Design review of an antibody Fv against a Parasutterella phage tail assembly protein

The target was a phage tail assembly protein from Parasutterella, or possibly one domain of it: MKYEFFKPYKFEDKEYSEIELDLDGLRGSDIESAMIQVEDLTKMGQRIPTAASWKFLAARASKLPVEFFTNLPARDWLKLSGIVSPFFDS

The site spanned several helical stretches, neighbouring loops and the C-terminal tail. The binder began as this antibody Fv: VH: QVQLVESGGGVVQPGRSLRLSCAASGFTISKYAMHWVRQAPGKGLEWVAVMMARFGMTDYVDSVKGRFTISRDNSKNTLYLQMNRLRAEDTAVYYCARIQRDRPFPGEPPISTGMGVWGQGTTVTVSS VL: DIQMTQSPSSLSASVGDRVTITCRASQGIEFYLGWYQQKPGKAPKRLIYAAAFLQSGVPSRFSGSGSGTEFTLTISSVQPEDFVTYYCLQYYIYPWTFGGGTKVEIK

Predicted structure:
Amino acid sequence: MKYEFFKPYKFEDKEYSEIELDLDGLRGSDIESAMIQVEDLTKMGQRIPTAASWKFLAARASKLPVEFFTNLPARDWLKLSGIVSPFFDS
Amino acid sequence: QVQLVESGGGVVQPGRSLRLSCAASGFTISKYAMHWVRQAPGKGLEWVAVMMARFGMTDYVDSVKGRFTISRDNSKNTLYLQMNRLRAEDTAVYYCARIQRDRPFPGEPPISTGMGVWGQGTTVTVSS
Amino acid sequence: DIQMTQSPSSLSASVGDRVTITCRASQGIEFYLGWYQQKPGKAPKRLIYAAAFLQSGVPSRFSGSGSGTEFTLTISSVQPEDFVTYYCLQYYIYPWTFGGGTKVEIK
């Protein structure tokens, strides 16, 4: 799908008005990898979805670094979290 | 109307077991992450355990790992907390809570927002 | 685990006062913070979600702000029913953790 930013978003000296999210192309291995990345962040040793899991999945769906989603303006952060979070149902 | 009702609390000796129940109405329990939270007398709130909706995954606060088991019975729309090898420090009011989803902006997807639906609690007292 | 340091642990106020309660997270939690009110003998009630969004049905005198590690709950003009206990909750990673609570007492 195409996500359109509320205002142009500058990240690493590039400006984005939109990005492509391939949510339909995600596989079970992408979901598992996102949980592993959160596990490394949390140091918990268990694979369980958290609120942070959506940004790792969004990074995989867009082929953008996770920092792209961590640094979003609050308004885009809220909307993107709502679009991606249902894959984790947290 | 969405409602959670806990039961199964009581007074027990250390080392014994109790099973708490949380009967849900107005929603399907298997579609939401479900939580237990406790509050010792005169103390603050402590998160205890979660059961995720989609994958049925669980996690616990360290002090109860290996002793407590969260589970659900979808046919009864009921969440459980099996509490084994109870200790005096497990004395608390136990609340069941459901994940909340809210729409901060109309027409946009809802987001998960922590615990928004709570039961009234059931009291567990562990004493000799 | 993320430690939530809530301050003050108690405060005294008169009806109509502005009350400010703070929570500090031991590491960044972005916007994954809720504020809860608890009356004696009752379950907690959520006031604020996502750091700043008011729960439907909560009076507008309550507001939240902050992100990352520093968060504030403000009561712009405290009312008689507000002299109860407040908790923050981080719901960024498990285990979820509450702040230690703030009891707001009538002066």
């Amino acid at each position: 799908m195409k996500y359109e930013f509320f205002k142009p978003y500058k990240f690493e000296d590039k400006e984005y008005s939109e990005i492509e999210l391939d949510l339909d192309g995600l596989r079970g291995s992408d979901i598992e990898s996102a949980m592993i990345q959160v596990e490394d962040l949390t140091k918990m040793g268990q694979r369980i979805p958290t609120a942070a899991s959506w940004k790792f999945l969004a990074a995989r769906a867009s082929k953008l670094p996770v920092e792209f989603f961590t640094n979003l303006p609050a308004r885009d952060w809220l909307k993107l979290s709502g679009i991606v979070s249902p894959f984790f149902d947290s | 109307q969405v409602q959670l009702v806990e039961s199964g609390g009581g007074v027990v000796q250390p080392g014994r077991s109790l099973r708490l129940s949380c009967a849900a109405s107005g929603f399907t329990i298997s579609k939401y992450a479900m939580h237990w939270v406790r509050q010792a007398p005169g103390k603050g709130l402590e998160w205890v355990a979660v059961m995720m909706a989609r994958f049925g995954m669980t996690d616990y606060v360290d002090s109860v790992k290996g002793r407590f088991t969260i589970s659900r019975d979808n046919s009864k729309n009921t969440l459980y907390l099996q509490m084994n090898r109870l200790r005096a420090e497990d004395t608390a009011v136990y609340y069941c809570a459901r994940i909340q989803r809210d729409r901060p902006f109309p027409g946009e997807p809802p987001i998960s927002t922590g615990m928004g639906v709570w039961g009234q609690g059931t009291t567990v007292t562990v004493s000799s | 685990d993320i430690q939530m340091t809530q301050s003050p642990s108690s405060l005294s106020a008169s009806v109509g006062d502005r009350v400010t309660i703070t929570c500090r997270a031991s590491q960044g939690i972005e916007f994954y913070l809720g504020w809860y009110q608890q009356k004696p003998g009752k379950a907690p009630k959520r006031l604020i979600y996502a750091a700043a969004f008011l729960q439907s049905g909560v009076p507008s005198r309550f507001s939240g702000s902050g992100s990352g590690t520093e968060f504030t709950l403000t009561i712009s003009s405290v009312q008689p029913e507000d002299f109860v206990t407040y908790y923050c909750l981080q719901y960024y990673i498990y285990p979820w953790t509450f702040g230690g609570g703030t009891k707001v007492e009538i002066k």

Residues are numbered sequentially along each chain, with binder residues marked heavy or light. All structures and binding outcomes here were predicted, not measured.

The first candidate changed heavy arginine 54 to histidine, heavy phenylalanine 55 to leucine and light phenylalanine 31 to leucine. In CDR-H2, Arg54 had hydrogen-bonded to the target's Pro86 backbone and touched Phe87, while Phe55 had no stable partner. Light Phe31, in CDR-L1, had rested on target Ala74 and Trp77. Our model suggested that the set hindered recognition. Heavy His54 touched only target Ser90, whereas light Leu31 kept both partners and added Leu78. The lost hydrogen bond or the lost light-chain ring may have been responsible.

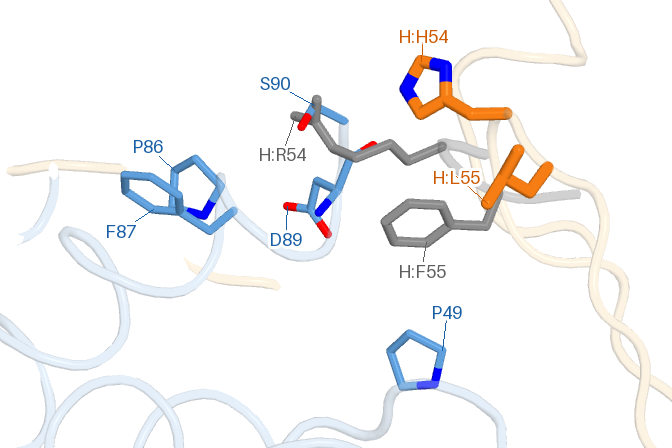
Heavy arginine 54 to histidine and phenylalanine 55 to leucine near target Pro86, Phe87 and Ser90, with old side chains gray, new ones orange and target residues blue. These views use one predicted model apiece and draw its polar contacts as dashes; a bond that most other predictions lack is treated as absent in the text.

The next candidate changed light glutamate 30 to aspartate and tyrosine 32 to serine in CDR-L1, and phenylalanine 53 to tryptophan in CDR-L2. The glutamate had formed a salt bridge with target Lys55 and a hydrogen bond with Trp77. The tyrosine had engaged target Ala51, Trp54 and Trp77, and the phenylalanine Leu78. Owing to these substitutions, the predicted complex strengthened greatly, and this became the baseline. Light Asp30 kept both bonds and lay against target Trp77, light Ser32 made little contact, and light Trp53 added target Ala74. The heavy backbone also gained hydrogen bonds to target Asp89 and Ser90. Smaller CDR-L1 side chains may have let the Fv settle differently, though no substitution was isolated.

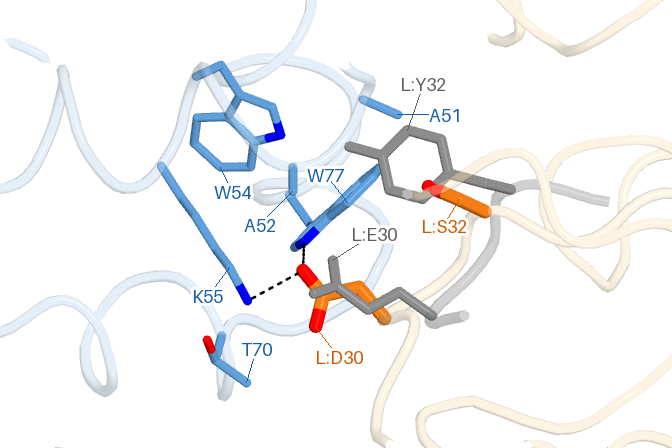
Light glutamate 30 to aspartate and tyrosine 32 to serine near target Ala51, Lys55 and Trp77.

Light phenylalanine 31 to valine replaced the ring on target Ala74 and Trp77. Were the binder to adopt it, the expected result would be a large loss of binding. Valine reached only Trp77, and heavy Glu108 lost its salt bridge to target Arg75. A short, branched side chain probably could not span this patch.

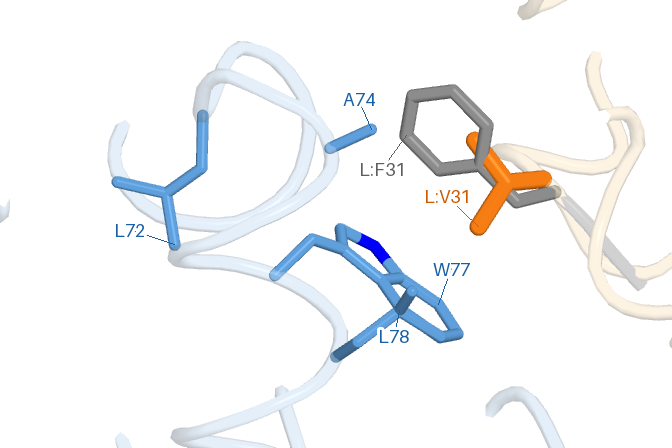
Light phenylalanine 31 to valine near target Ala74 and Trp77.

Heavy threonine 58 to serine came with aspartate 59 to valine in CDR-H2. The threonine had grazed target Gln46 and Ile48, and the aspartate had hydrogen-bonded to Gln46. The pair was best thought of as neutral for predicted binding, and was not kept. Valine met target Met44 and Ile48, so hydrophobic contact may have offset the lost bond.

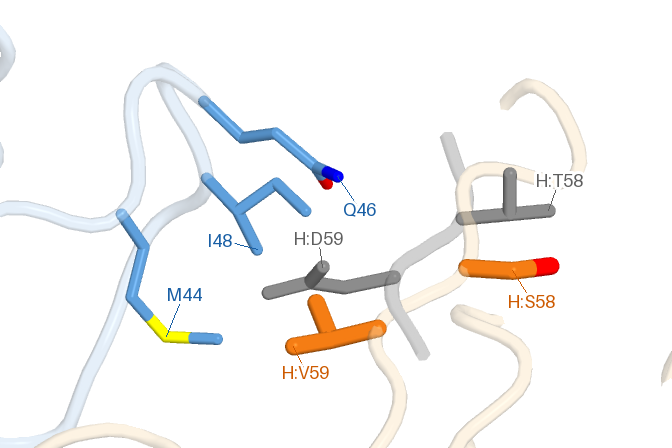
Heavy threonine 58 to serine and aspartate 59 to valine near target Met44, Gln46 and Ile48.

Light tyrosine 92 to isoleucine altered a CDR-L3 residue whose backbone bonded to target Thr50, Ala51 and Ala52, and whose side chain hydrogen-bonded to Lys55. For modelled binding, the substitution was detrimental. Isoleucine preserved those backbone bonds but lost Lys55, suggesting that tyrosine's reach and hydroxyl mattered.

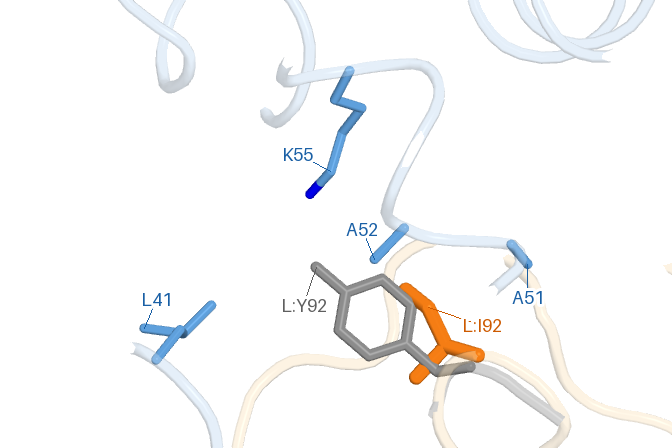
Light tyrosine 92 to isoleucine near target Ala51, Ala52 and Lys55.

Heavy methionine 52 to leucine changed a CDR-H2 residue lying against target Ile48, Asp89 and Ser90. Our model suggested that it enhanced recognition, and it joined the baseline. Leucine kept Ile48 and Asp89 and exchanged Ser90 for Pro49. Its compact, less flexible side chain plausibly suited that hydrophobic loop.

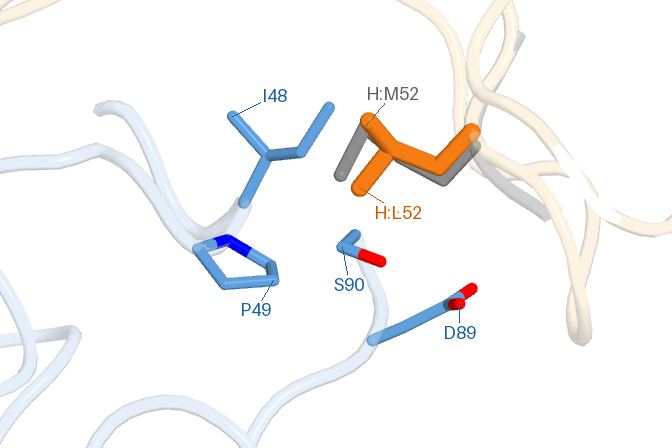
Heavy methionine 52 to leucine near target Ile48, Pro49 and Asp89.

Light aspartate 30 to valine replaced the carboxylate bonded to target Lys55 and Trp77. Owing to this substitution, the computed complex weakened sharply. Valine still touched Trp77 but formed neither bond, implying that nonpolar contact could not stand in for the acid.

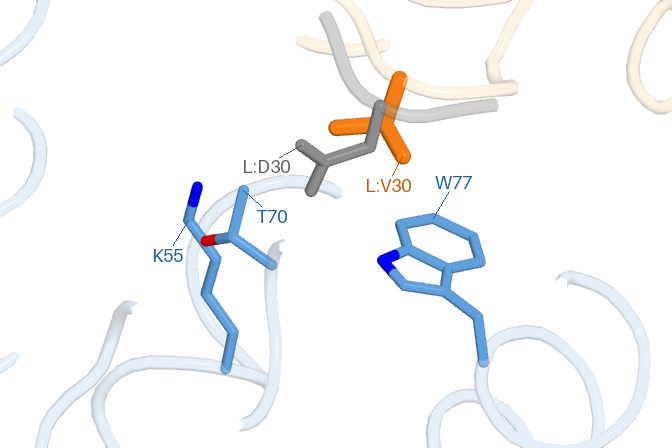
Light aspartate 30 to valine near target Lys55 and Trp77.

Another candidate combined heavy phenylalanine 105 to glutamine in CDR-H3 with light tyrosine 91 to isoleucine and tyrosine 92 to asparagine. The old residues had, respectively, leaned on target Arg75, brushed Ala51, and bonded to Lys55 and Thr50 through Ala52. Were the binder to take on all three, predicted binding would decline. Heavy Gln105 and light Ile91 made only faint contact, and light Asn92 kept the backbone bonds but missed target Lys55. Losing aromatic surface may have hurt on either chain.

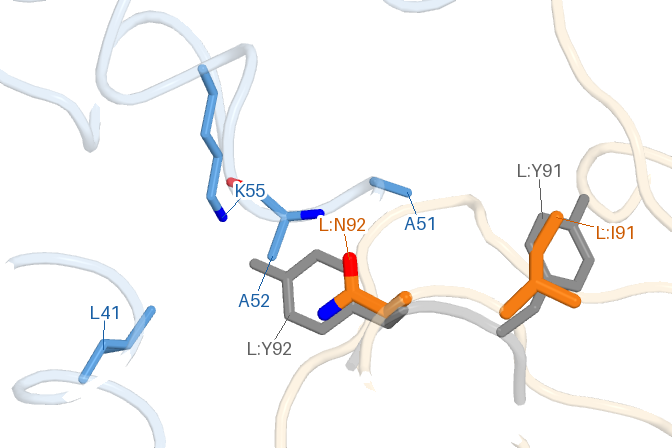
Light tyrosine 91 to isoleucine and tyrosine 92 to asparagine near target Ala51, Ala52 and Lys55.

Heavy leucine 52 to tyrosine was paired with heavy glycine 56 to alanine. The leucine had contacted target Ile48, Pro49 and Asp89, and the glycine had skimmed Asp89. This amounted to a downgrade in predicted binding. Tyrosine hydrogen-bonded to Asp89 but left Ile48, and heavy Arg54 and Phe55 lost their backbone bonds to target Asp89. Added bulk may have displaced the target's tail.

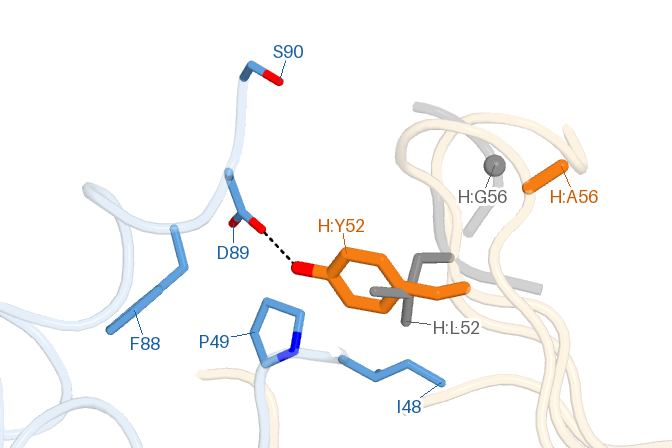
Heavy leucine 52 to tyrosine and glycine 56 to alanine near target Ile48, Pro49 and Asp89.

Next came heavy threonine 58 to asparagine, proline 104 to serine and proline 109 to arginine. The threonine had grazed target Ile48, while the first of these CDR-H3 prolines had covered Leu78 and the second Gly82 and Ile83. For computed binding, the combination was detrimental. Those proline contacts vanished, as did the backbone bonds to target Asp89, although heavy Asp59 gained a salt bridge to target Arg47. Polar replacements probably fitted this nonpolar helix face poorly.

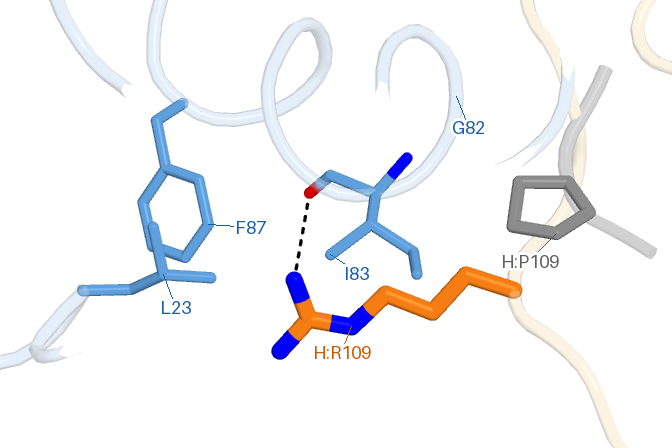
Heavy proline 109 to arginine near target Gly82, Ile83 and Phe87.

Heavy alanine 53 to arginine and phenylalanine 55 to asparagine were tried with light glutamine 27 to isoleucine. The heavy residues had made backbone bonds to target Ser90 and Asp89 respectively, and the glutamine had brushed Leu41. Our model suggested little effect on recognition, and the baseline stood. Heavy Asn55 and light Ile27 had no lasting contacts, but heavy Arg53 and Arg54 both formed salt bridges with target Asp89, perhaps compensating for the lost backbone bonds.

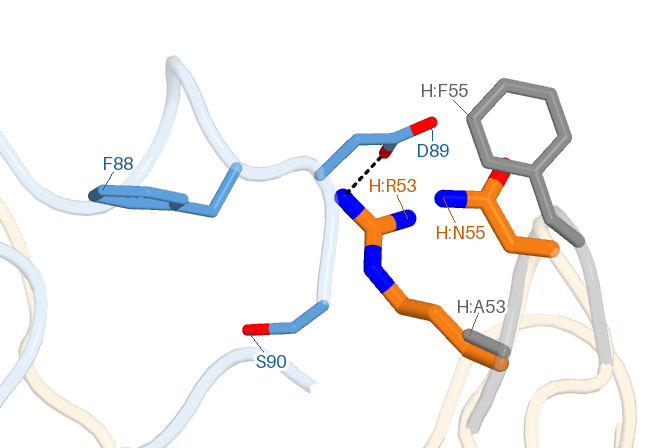
Heavy alanine 53 to arginine and phenylalanine 55 to asparagine near target Asp89 and Ser90.

Heavy leucine 52 to tyrosine was then tried alone, at the contact with target Ile48, Pro49 and Asp89. Were the binder to carry it, binding would be expected to fall. Tyrosine kept Ile48 and Pro49 and hydrogen-bonded to Asp89, yet heavy Phe55 again lost its hold on that aspartate. The larger ring alone seemed enough to disturb its neighbour.

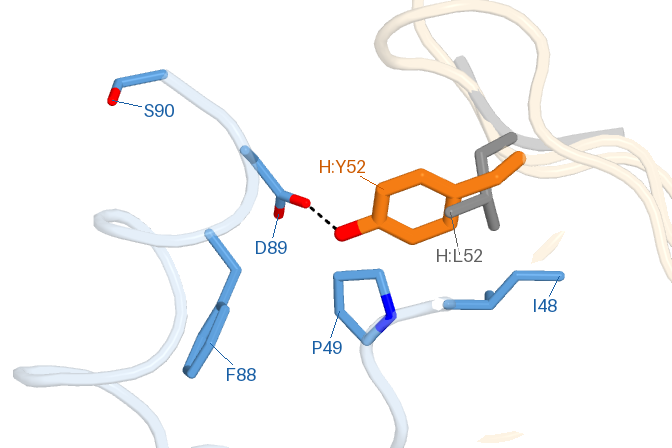
Heavy leucine 52 to tyrosine near target Ile48, Pro49 and Asp89.

A light-chain candidate changed serine 32 to methionine, tryptophan 53 to glutamine and tyrosine 92 to phenylalanine. The serine had skimmed target Ala51 and Trp77, the tryptophan had covered Leu78, and the tyrosine had hydrogen-bonded to Lys55. The set counted as a downgrade in modelled binding. Methionine settled on Ala51 and Trp77, glutamine stayed on Leu78, and phenylalanine touched Lys55 without bonding. The missing hydroxyl, the missing indole or heavy Phe55's release of target Asp89 could each have contributed.

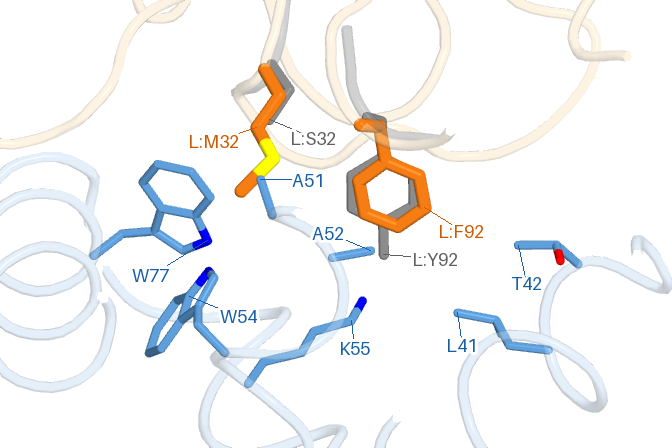
Light serine 32 to methionine and tyrosine 92 to phenylalanine near target Ala51, Lys55 and Trp77.

Heavy methionine 57 to leucine accompanied light phenylalanine 31 to proline and isoleucine 93 to leucine. The methionine had touched target Ile48 and Pro49, the phenylalanine Ala74 and Trp77, and the isoleucine Thr42. For predicted binding, this was severely detrimental. Light Leu93 added target Met44 and Gln46, but the other replacements lost Pro49 and Ala74, and light Asp30 lost its salt bridge. Proline may have distorted CDR-L1 as well as removing the ring.

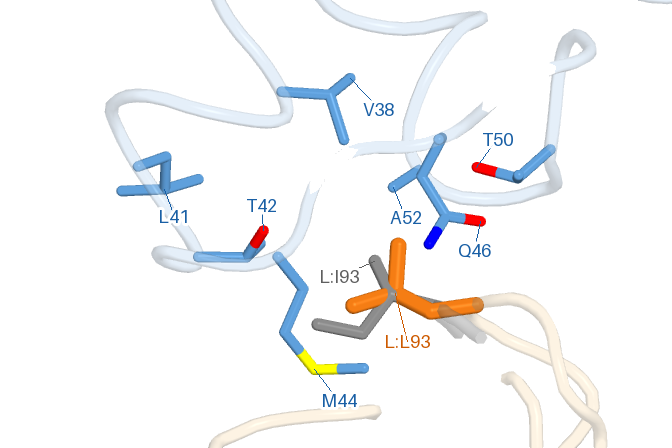
Light isoleucine 93 to leucine near target Thr42, Met44 and Gln46.

Heavy proline 110 to arginine, in CDR-H3, came with light tyrosine 91 to valine, in CDR-L3. The old residues had only grazed target Gly82 and Ala51 respectively. Owing to the pair, the modelled complex strengthened, and both were kept. Arginine found no stable partner and valine stayed marginal, while heavy Ile99 gained target Ser90. These contacts did not clearly explain the gain.

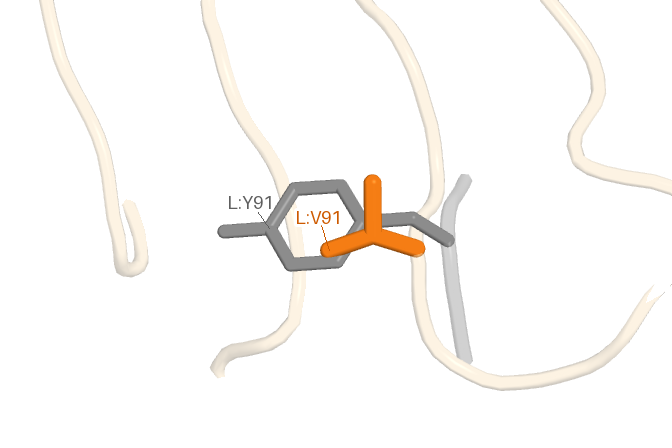
Light tyrosine 91 to valine, with no target residue near enough to draw.

That candidate was the best overall, with a confidently modelled interface and far better predicted binding than the start. It carried heavy Leu52 and Arg110 with light Asp30, Ser32, Trp53 and Val91: VH: QVQLVESGGGVVQPGRSLRLSCAASGFTISKYAMHWVRQAPGKGLEWVAVMLARFGMTDYVDSVKGRFTISRDNSKNTLYLQMNRLRAEDTAVYYCARIQRDRPFPGEPRISTGMGVWGQGTTVTVSS VL: DIQMTQSPSSLSASVGDRVTITCRASQGIDFSLGWYQQKPGKAPKRLIYAAAWLQSGVPSRFSGSGSGTEFTLTISSVQPEDFVTYYCLQVYIYPWTFGGGTKVEIK

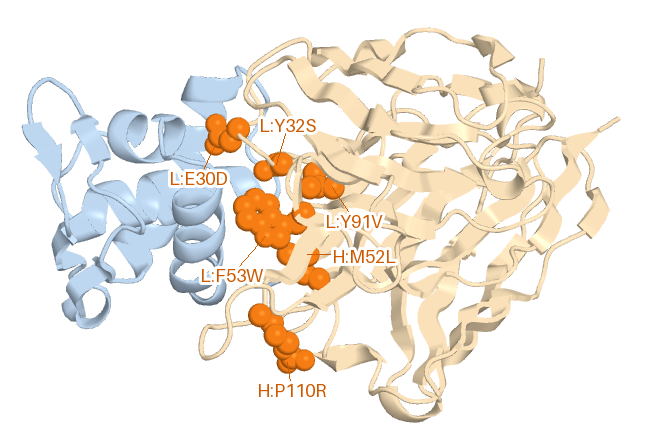
The final complex, with the target pale blue, the binder pale orange and side chains that differ from the start as orange spheres.

Around target Lys55, Ala74 and Trp77, the predictions favored an acid at light 30, phenylalanine at light 31 and tyrosine at light 92, whose backbone also held target Thr50 through Ala52. At heavy 52 they favored leucine over methionine or tyrosine, against target Ile48, with nearby residues free to bond to Asp89. Support was less direct, coming only from combinations, for light Ser32, Trp53 and Val91, for heavy Arg110, and for nonpolar CDR-H3 residues along target Leu78 to Ile83. The changes to avoid, on these predictions, were removing the charge at light 30, shrinking the rings at light 31 or 92, and crowding the target's tail with a bulky residue at heavy 52.